Mutating a minibinder against an anti-sigma factor antagonist

The target was an anti-sigma factor antagonist from a Spirochaetota bacterium: MQIDVHKEGPLLIFTLNGRYDISEVHNFETVYRHHIEDNPKIIALNLRDLKYIDSSGIGSLVRCMNLALKSNIEFVCYDINENVESIFKIAKLDQFISILTQEEFIKKYIKKQ

The starting binder had 74 residues: HNLTPEQVIDKTVREAGERARSEGVEFTPGHAARLRRDLEDLAEGARLRGISSKIFEELAVAHAPIAMADVRAE

Modelled complex:
């Protein structure tokens, strides 16, 4: 999985490209913990290019959300495709994690003016 | 009578092991520990979000089959 990190003021964006499975969990959480030390106000995961997630990836995602919430950082995901969205709905994550369309995300966090 | 998060986790891990045995799937102590850790993380998230114990139980019940599918793929 490729991980791109982009910072826009108080907003920290992780773009996930590929598969979020047990082989990728340690690397992503290491990168995630490193950048959360910058103390952003909002963390967003861009899921546009996320092809697959398994139970280890889901567990890792929950751990990352918990770390943000414990640090009073807002946590959102956006631009999920249908295949990964089906997995999220089966796991009930849509009741647990904030998931936005790209349009909703831009409107809420990019175009505040 | 509502179950505590710990009781939900214990029940969920036990039922996953029973289901694995009935299906002829190996469910090692390592698999059980991984599932328990994931459920504990879900419980922490539910607490941080102020989510009811009923919703946490639904998350736990939904997570276990997904974890078992991954065990079968190993």
């Amino acid at each position: 999985m490729q991980i791109d990190v982009h910072k826009e003021g108080p907003l920290l964006i992780f773009t996930l490209n590929g598969r979020y499975d047990i082989s990728e969990v340690h690397n992503f959480e290491t990168v995630y913990r490193h950048h959360i030390e910058d103390n952003p106000k909002i963390i967003a995961l861009n899921l546009r290019d996320l092809k697959y997630i398994d139970s280890s990836g889901i567990g890792s995602l929950v751990r990352c959300m918990n770390l943000a919430l414990k640090s009073n950082i807002e946590f959102v995901c956006y631009d999920i495709n249908e295949n990964v969205e089906s997995i999220f709905k089966i796991a009930k994550l849509d009741q647990f994690i904030s998931i936005l369309t790209q349009e909703e995300f831009i409107k809420k966090y990019i175009k505040k003016q | 009578h509502n179950l505590t998060p710990e009781q939900v986790i214990d029940k969920t891990v036990r039922e996953a092991g029973e289901r694995a045995r009935s299906e002829g799937v190996e469910f090692t102590p390592g698999h059980a520990a991984r599932l328990r850790r994931d459920l504990e993380d879900l419980a922490e998230g539910a607490r941080l979000r102020g989510i009811s114990s009923k919703i946490f139980e639904e998350l736990a019940v939904a997570h276990a089959p997904i974890a078992m599918a991954d065990v079968r793929a190993e």

The site combined a hydrophobic patch (Val62, Leu69, Ile90, Ala91, Phe96) with two polar regions, one formed by Arg63, Asn66 and Lys70, the other by Asp54 and Ser55. The binder covered it mainly with its second and third helices. All structures and binding outcomes here were computed, with no affinity measurements behind them. Each design was built on and compared with the best one so far, called the template.

The first design put tryptophan in place of Leu42 and isoleucine in place of Gly45, both in helix 2. Leu42 had rested on the target's Val62 and Phe96, and the Gly45 backbone had hydrogen-bonded to its Asn66. Looking at this pair, the predicted verdict was strongly unfavorable. No reliable binding arrangement emerged. Two larger side chains may have crowded the interface, though neither could be blamed individually.

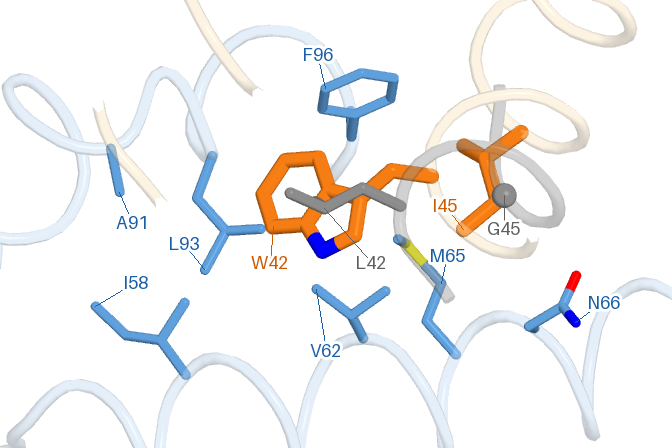
Tryptophan and isoleucine in place of Leu42 and Gly45 near target Val62, Asn66 and Phe96, with old side chains gray, new ones orange and target residues blue. The close-ups each come from a single predicted structure, whose polar contacts are dashed; some don't hold up in repeat predictions, and the text doesn't count them.

Next came glutamate in place of His63, a helix 3 residue that lay against target Ser55. Put simply, the binder was predicted to stick far less tightly. The glutamate hardly reached Ser55, suggesting that a flexible, charged side chain could not reproduce the ring's packing.

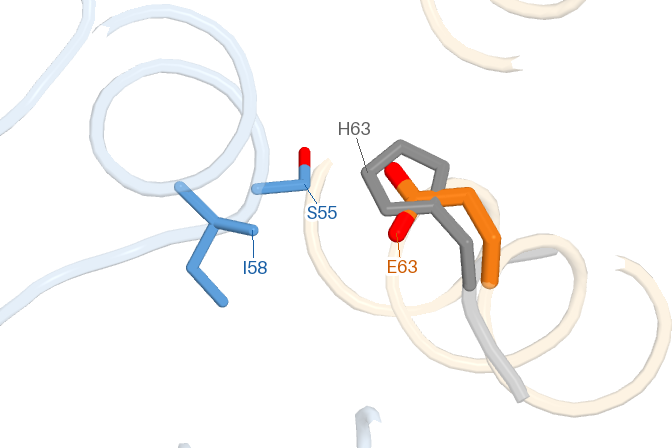
Glutamate in place of His63, beside target Ser55 and Ile58.

Another design combined leucine in place of Gly45, the backbone partner of target Asn66, with phenylalanine in place of Leu59, which touched target Lys92 and Phe96 from helix 3. Under this variant, the modelled interaction was disfavored. Both positions kept their partners, and Leu45 added the target's Val62, Met65 and Phe96, so the contacts did not explain the decline.

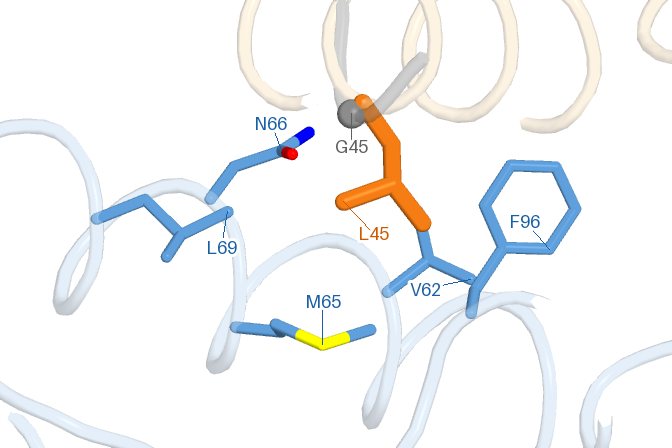
Leucine in place of Gly45, among target Val62, Met65, Asn66 and Phe96.

Leucine was then tried in place of Asp38, which formed a salt bridge from helix 2 to target Arg63. The bottom line was essentially unchanged predicted binding, and the template stayed. Leu38 met target Ile58, while binder His63 gained packing and a hydrogen bond with target Ala91. These gains plausibly offset the missing salt bridge.

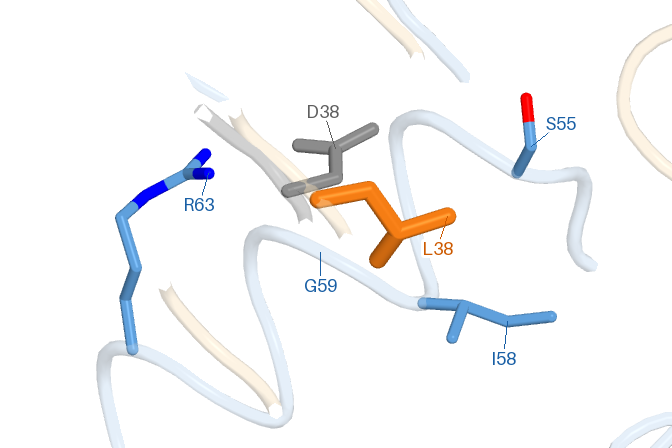
Leucine in place of Asp38, near target Ile58 and Arg63.

Lysine in place of Glu44 came with alanine in place of Leu48. On helix 2, Glu44 had formed a salt bridge with target Lys70, and Leu48 had covered target Asn66, Leu69 and Lys70. Against the template, computed binding was judged far worse. The complex could not be placed with confidence. Repulsion between the lysines, lost leucine packing, or both may have been responsible.

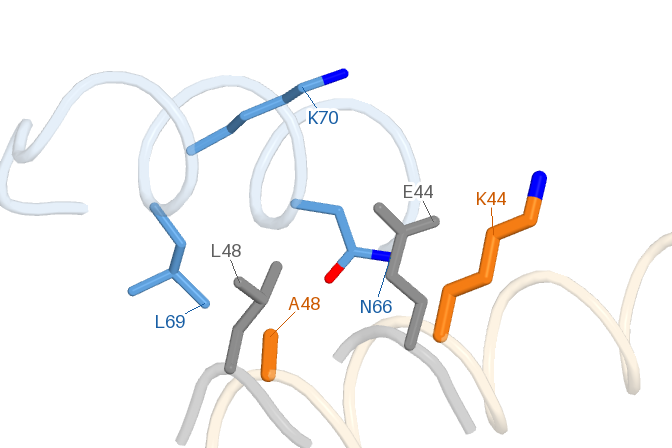
Lysine and alanine in place of Glu44 and Leu48, by target Asn66, Leu69 and Lys70.

The next design had tryptophan in place of Arg34, which only grazed target Ile22 and Ser56 from helix 2, and phenylalanine in place of Leu48, which lay over target Asn66, Leu69 and Lys70. For these aromatics, the predicted verdict was heavily unfavorable. There was no trustworthy pose to inspect. A rigid ring may have fitted poorly at 48, but the tryptophan could equally have been the cause.

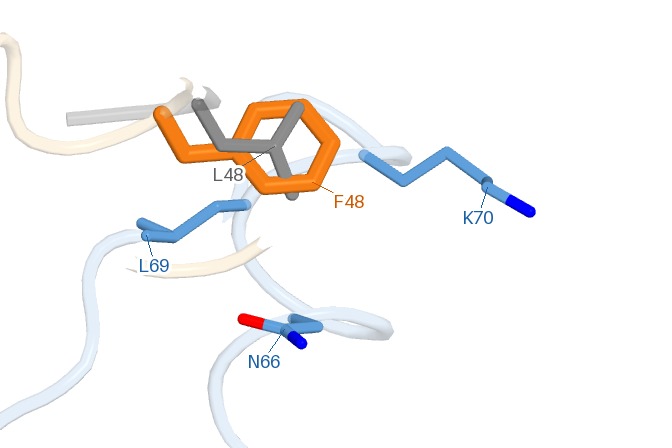
Phenylalanine in place of Leu48, by target Asn66, Leu69 and Lys70.

Isoleucine in place of Arg49 was paired with tyrosine in place of Asp70. From helix 2, Arg49 had touched target Leu69 and hydrogen-bonded to the Phe96 backbone. From helix 3, Asp70 had sat beside target Asp54 and hydrogen-bonded to Ser55. Put simply, a much looser grip was expected. Ile49 packed against target Met65, Leu69 and Phe96, and Tyr70 bonded to the target's Ile53 backbone, but the binder shifted and its Asp38 salt bridge broke. The new contacts apparently could not replace the original hydrogen bonds.

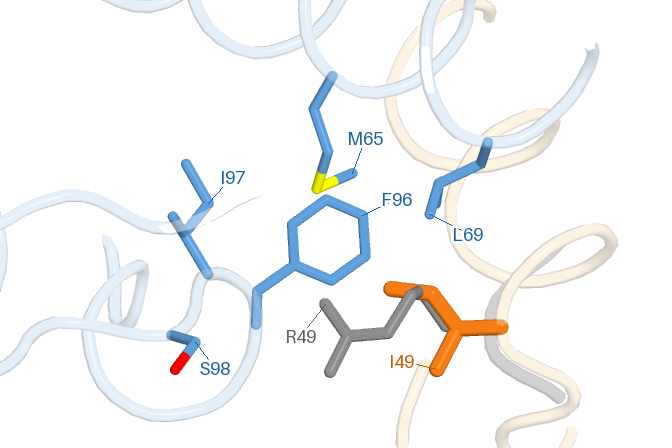
Isoleucine in place of Arg49, near target Met65, Leu69 and Phe96.

Then came glutamine in place of Asp41 and leucine in place of Ala67. Asp41, in helix 2, had made a salt bridge to target Arg63 and a backbone hydrogen bond to target Asn66, while Ala67, in helix 3, just brushed target Ser55. Under this variant, the predicted interaction was strongly disfavored. No dependable pose was found. Neutralizing the partner of Arg63 was a plausible cause, though not an isolated one.

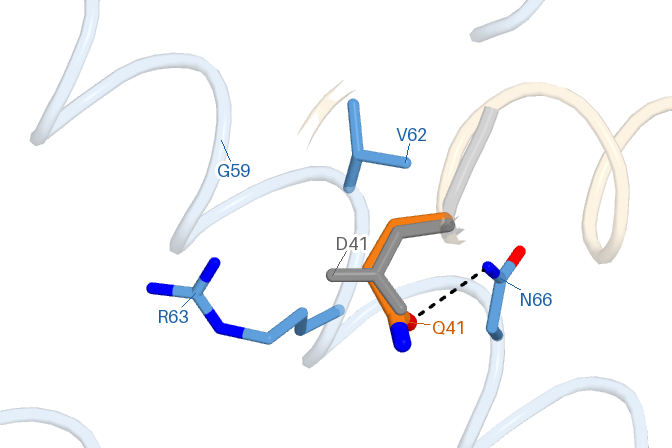
Glutamine in place of Asp41, near target Arg63 and Asn66.

Histidine in place of Asp70 changed the residue that hydrogen-bonded to target Ser55 while sitting near the like charge of target Asp54. The bottom line was poorer predicted binding. His70 kept the hydrogen bonds and packed against both residues, and binder Arg37 no longer sat close to target Arg63. Easing these apparent repulsions did not help, for reasons the contacts left unclear.

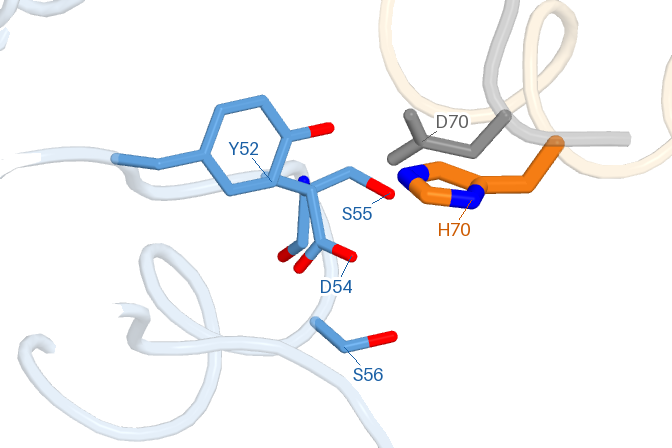
Histidine in place of Asp70, beside target Asp54 and Ser55.

Valine in place of Leu42 shortened the side chain resting on target Val62 and Phe96. Compared with the template, modelled binding was judged worse. Val42 still touched Phe96 but lost Val62, so leucine's extra reach probably mattered for spanning the two.

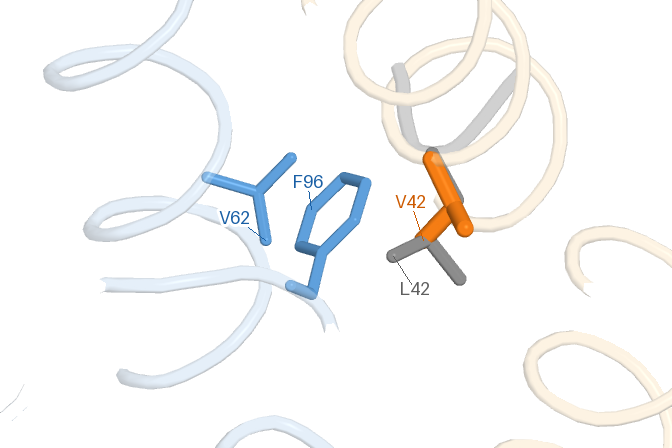
Valine in place of Leu42, with target Val62 and Phe96.

Tyrosine in place of Asp41 and aspartate in place of Glu44 altered the salt bridge partners of target Arg63 and Lys70, respectively. Looking at the two together, the computed verdict was very unfavorable. Tyr41 lay against Arg63 without pairing with its charge, while Asp44 kept the bridge to Lys70 but lost the packing. Either loss could have contributed.

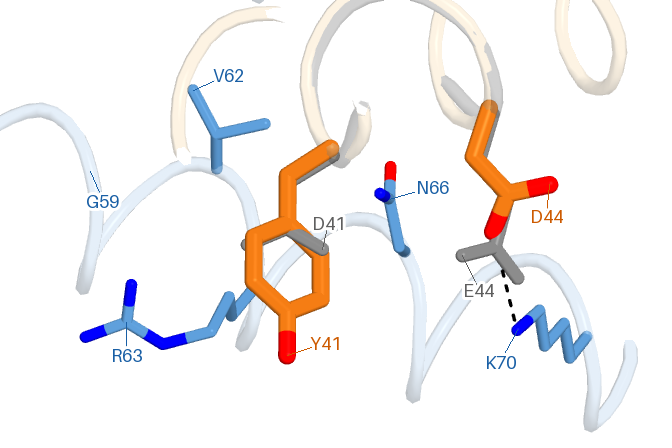
Tyrosine and aspartate in place of Asp41 and Glu44, near target Arg63, Asn66 and Lys70.

Leucine went in place of Ala20, a helix 1 residue with no consistent target contact. Put simply, this binder was predicted to stick more tightly, and it became the template. Leu20 made no lasting contact either, but binder Asp38 now touched target Gly59 and binder Ile66 reached target Ile58. The effect was presumably indirect, perhaps through packing among the binder's own helices.

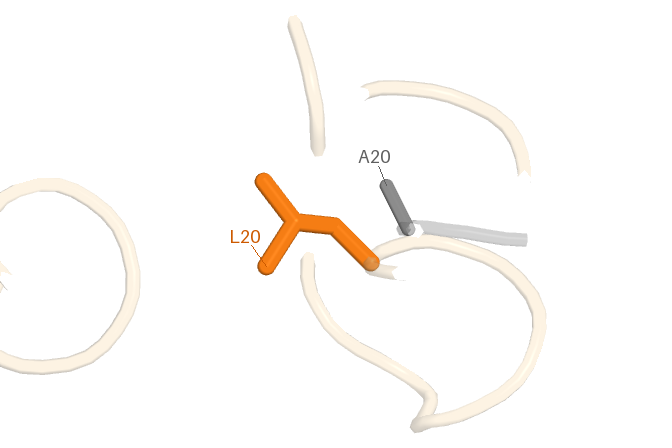
Leucine in place of Ala20, with no target residue near enough to draw.

Lysine was put in place of Ile66, which nestled against target Ser55, Ile58, Ile90 and Ala91 from helix 3. With this mutation, the modelled interaction was sharply disfavored. Lys66 touched target Asp54, Ser55 and Ile87 instead, and binder Asp38 and His63 each lost some packing. A charged side chain probably suited this largely nonpolar spot poorly.

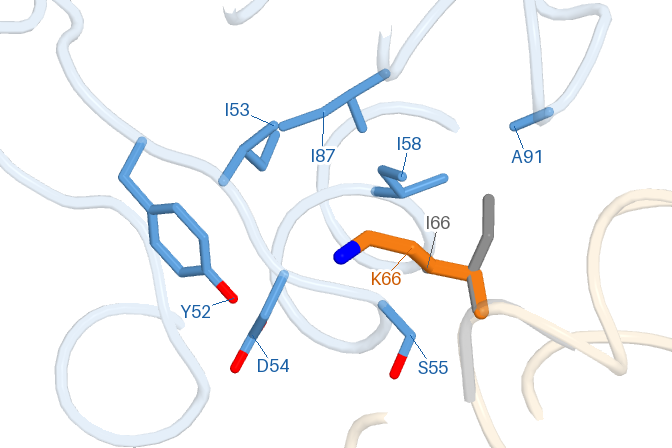
Lysine in place of Ile66, among target Asp54, Ser55, Ile58 and Ile87.

Tryptophan in place of Glu58, a helix 3 neighbor of target Lys92, accompanied leucine in place of Ile66, which touched target Ser55, Ile58, Ile90 and Ala91. The bottom line was weaker expected binding. Trp58 added target Gln95, but Leu66 held only Ile90 and Ala91. Isoleucine's branching may have fitted better, although the tryptophan's share was unknown.

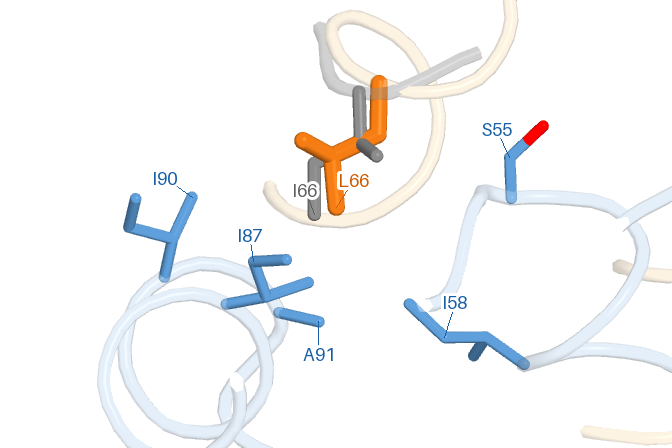
Leucine in place of Ile66, among target Ser55, Ile58, Ile90 and Ala91.

Tyrosine in place of Asp41, the charge partner of target Arg63, was then tried alone. Set against the template, its predicted binding was judged worse. The salt bridge disappeared, as did contacts from binder Arg34 to target Ile22 and binder Asp38 to target Gly59, although binder Glu44 gained a hydrogen bond to target Asn66. This supported a role for negative charge at 41.

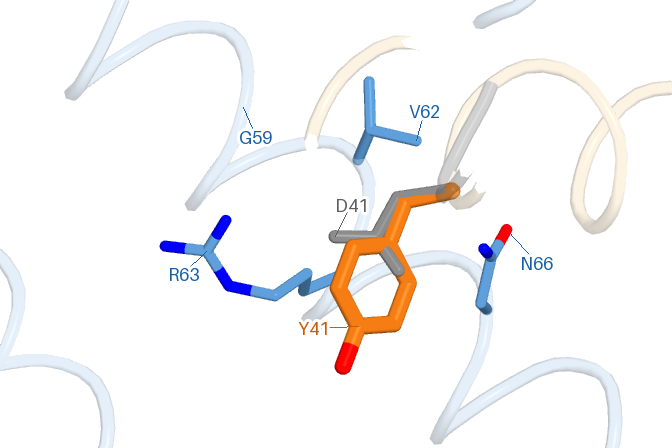
Tyrosine in place of Asp41, near target Gly59, Arg63 and Asn66.

Alanine in place of Leu59 trimmed the side chain facing target Lys92 and Phe96. Here the predicted verdict was favorable, and Ala59 joined Leu20 in the template. Alanine kept both partners, binder Ala46 gained target Phe96, and binder Glu44 packed against target Asn66. In exchange, binder Ala62 and Ile66 lost target Lys92 and Ile90, respectively, and binder Arg37 approached the like-charged target Arg33. The smaller residue may have let helix 2 settle closer around Phe96.

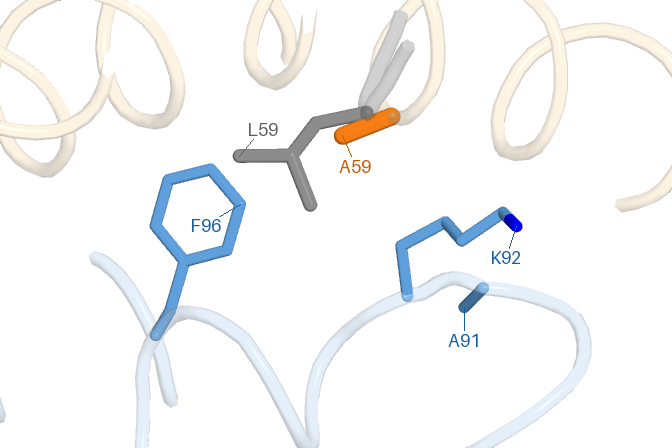
Alanine in place of Leu59, by target Ala91, Lys92 and Phe96.

Lysine then went in place of Ala46, the helix 2 residue now touching target Phe96. Put simply, the binder was expected to hold on far less tightly. No convincing complex formed in the prediction. There was probably little room for a long, charged side chain against that aromatic ring.

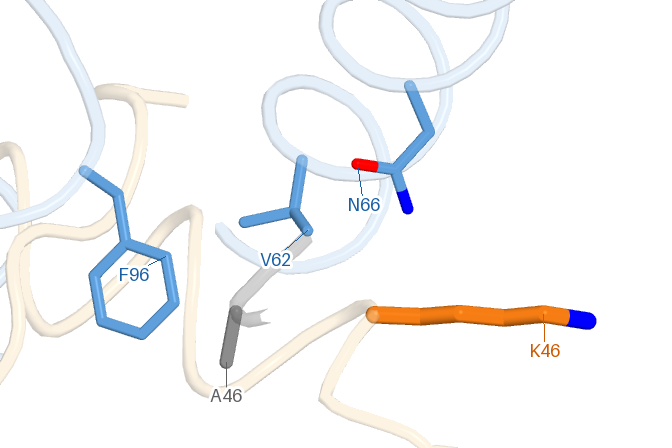
Lysine in place of Ala46, overlaid on the template's pose near target Val62, Asn66 and Phe96.

Glutamate in place of Pro65 was combined with phenylalanine in place of Ala67, both in helix 3. Pro65 had no regular target contact, and Ala67 only skimmed target Ser55. Under this variant, the predicted interaction was favored, and both mutations were kept. Phe67 packed against Ser55, while Glu65 stayed off the interface. Binder Arg37 moved away from target Arg33, and binder Asp38 lost target Gly59. The new ring contact, a more regular helix without proline, or both could have accounted for the gain.

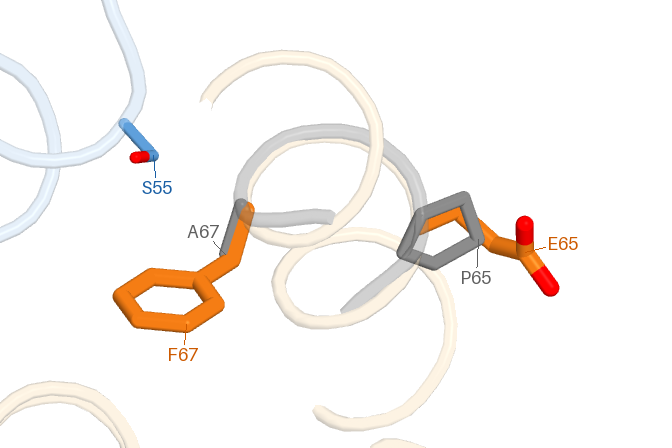
Glutamate and phenylalanine in place of Pro65 and Ala67, with target Ser55.

That design was the best overall, carrying Leu20, Ala59, Glu65 and Phe67. Its interface was modelled confidently, and its predicted binding was far better than that of the starting binder. Its sequence was: HNLTPEQVIDKTVREAGERLRSEGVEFTPGHAARLRRDLEDLAEGARLRGISSKIFEEAAVAHAEIFMADVRAE

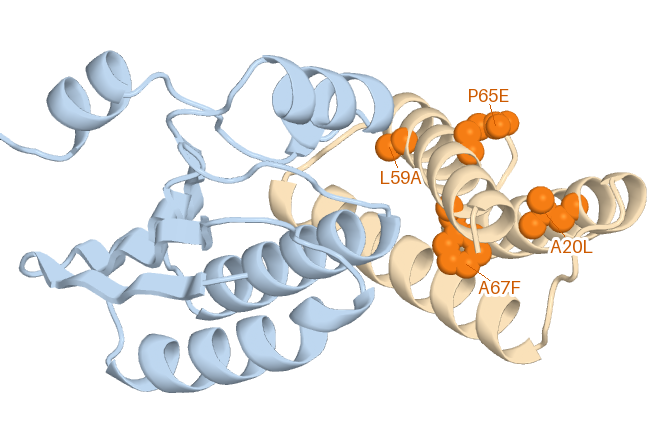
The final complex, with the target pale blue, the binder pale orange and the mutated side chains as orange spheres.

Taken together, the predictions favored a helix 2 that matched both the target's charges and its hydrophobic patch. That meant aspartate at 41 for target Arg63 and leucine at 42 to span target Val62 and Phe96. Glutamate at 44 for target Lys70, leucine at 48 over target Leu69 and arginine at 49 for the Phe96 backbone also looked worth keeping, though they were only changed in paired mutations. Position 38 was more forgiving, accepting leucine about as well as aspartate. Small residues were preferred around the patch: alanine at 46 and 59 and, less certainly, glycine at 45.

On helix 3, the predictions favored isoleucine at 66 against target Ile58, Ile90 and Ala91, with histidine at 63 and aspartate at 70 engaging target Ser55. Glutamate at 65 and phenylalanine at 67 helped as a pair, and leucine at 20 helped from outside the interface. The changes to avoid, on this computed evidence, were lysine against the hydrophobic patch, glutamate at 63, loss of the acid at 41, and probably extra bulk at 45, where additional contacts came without better predicted binding.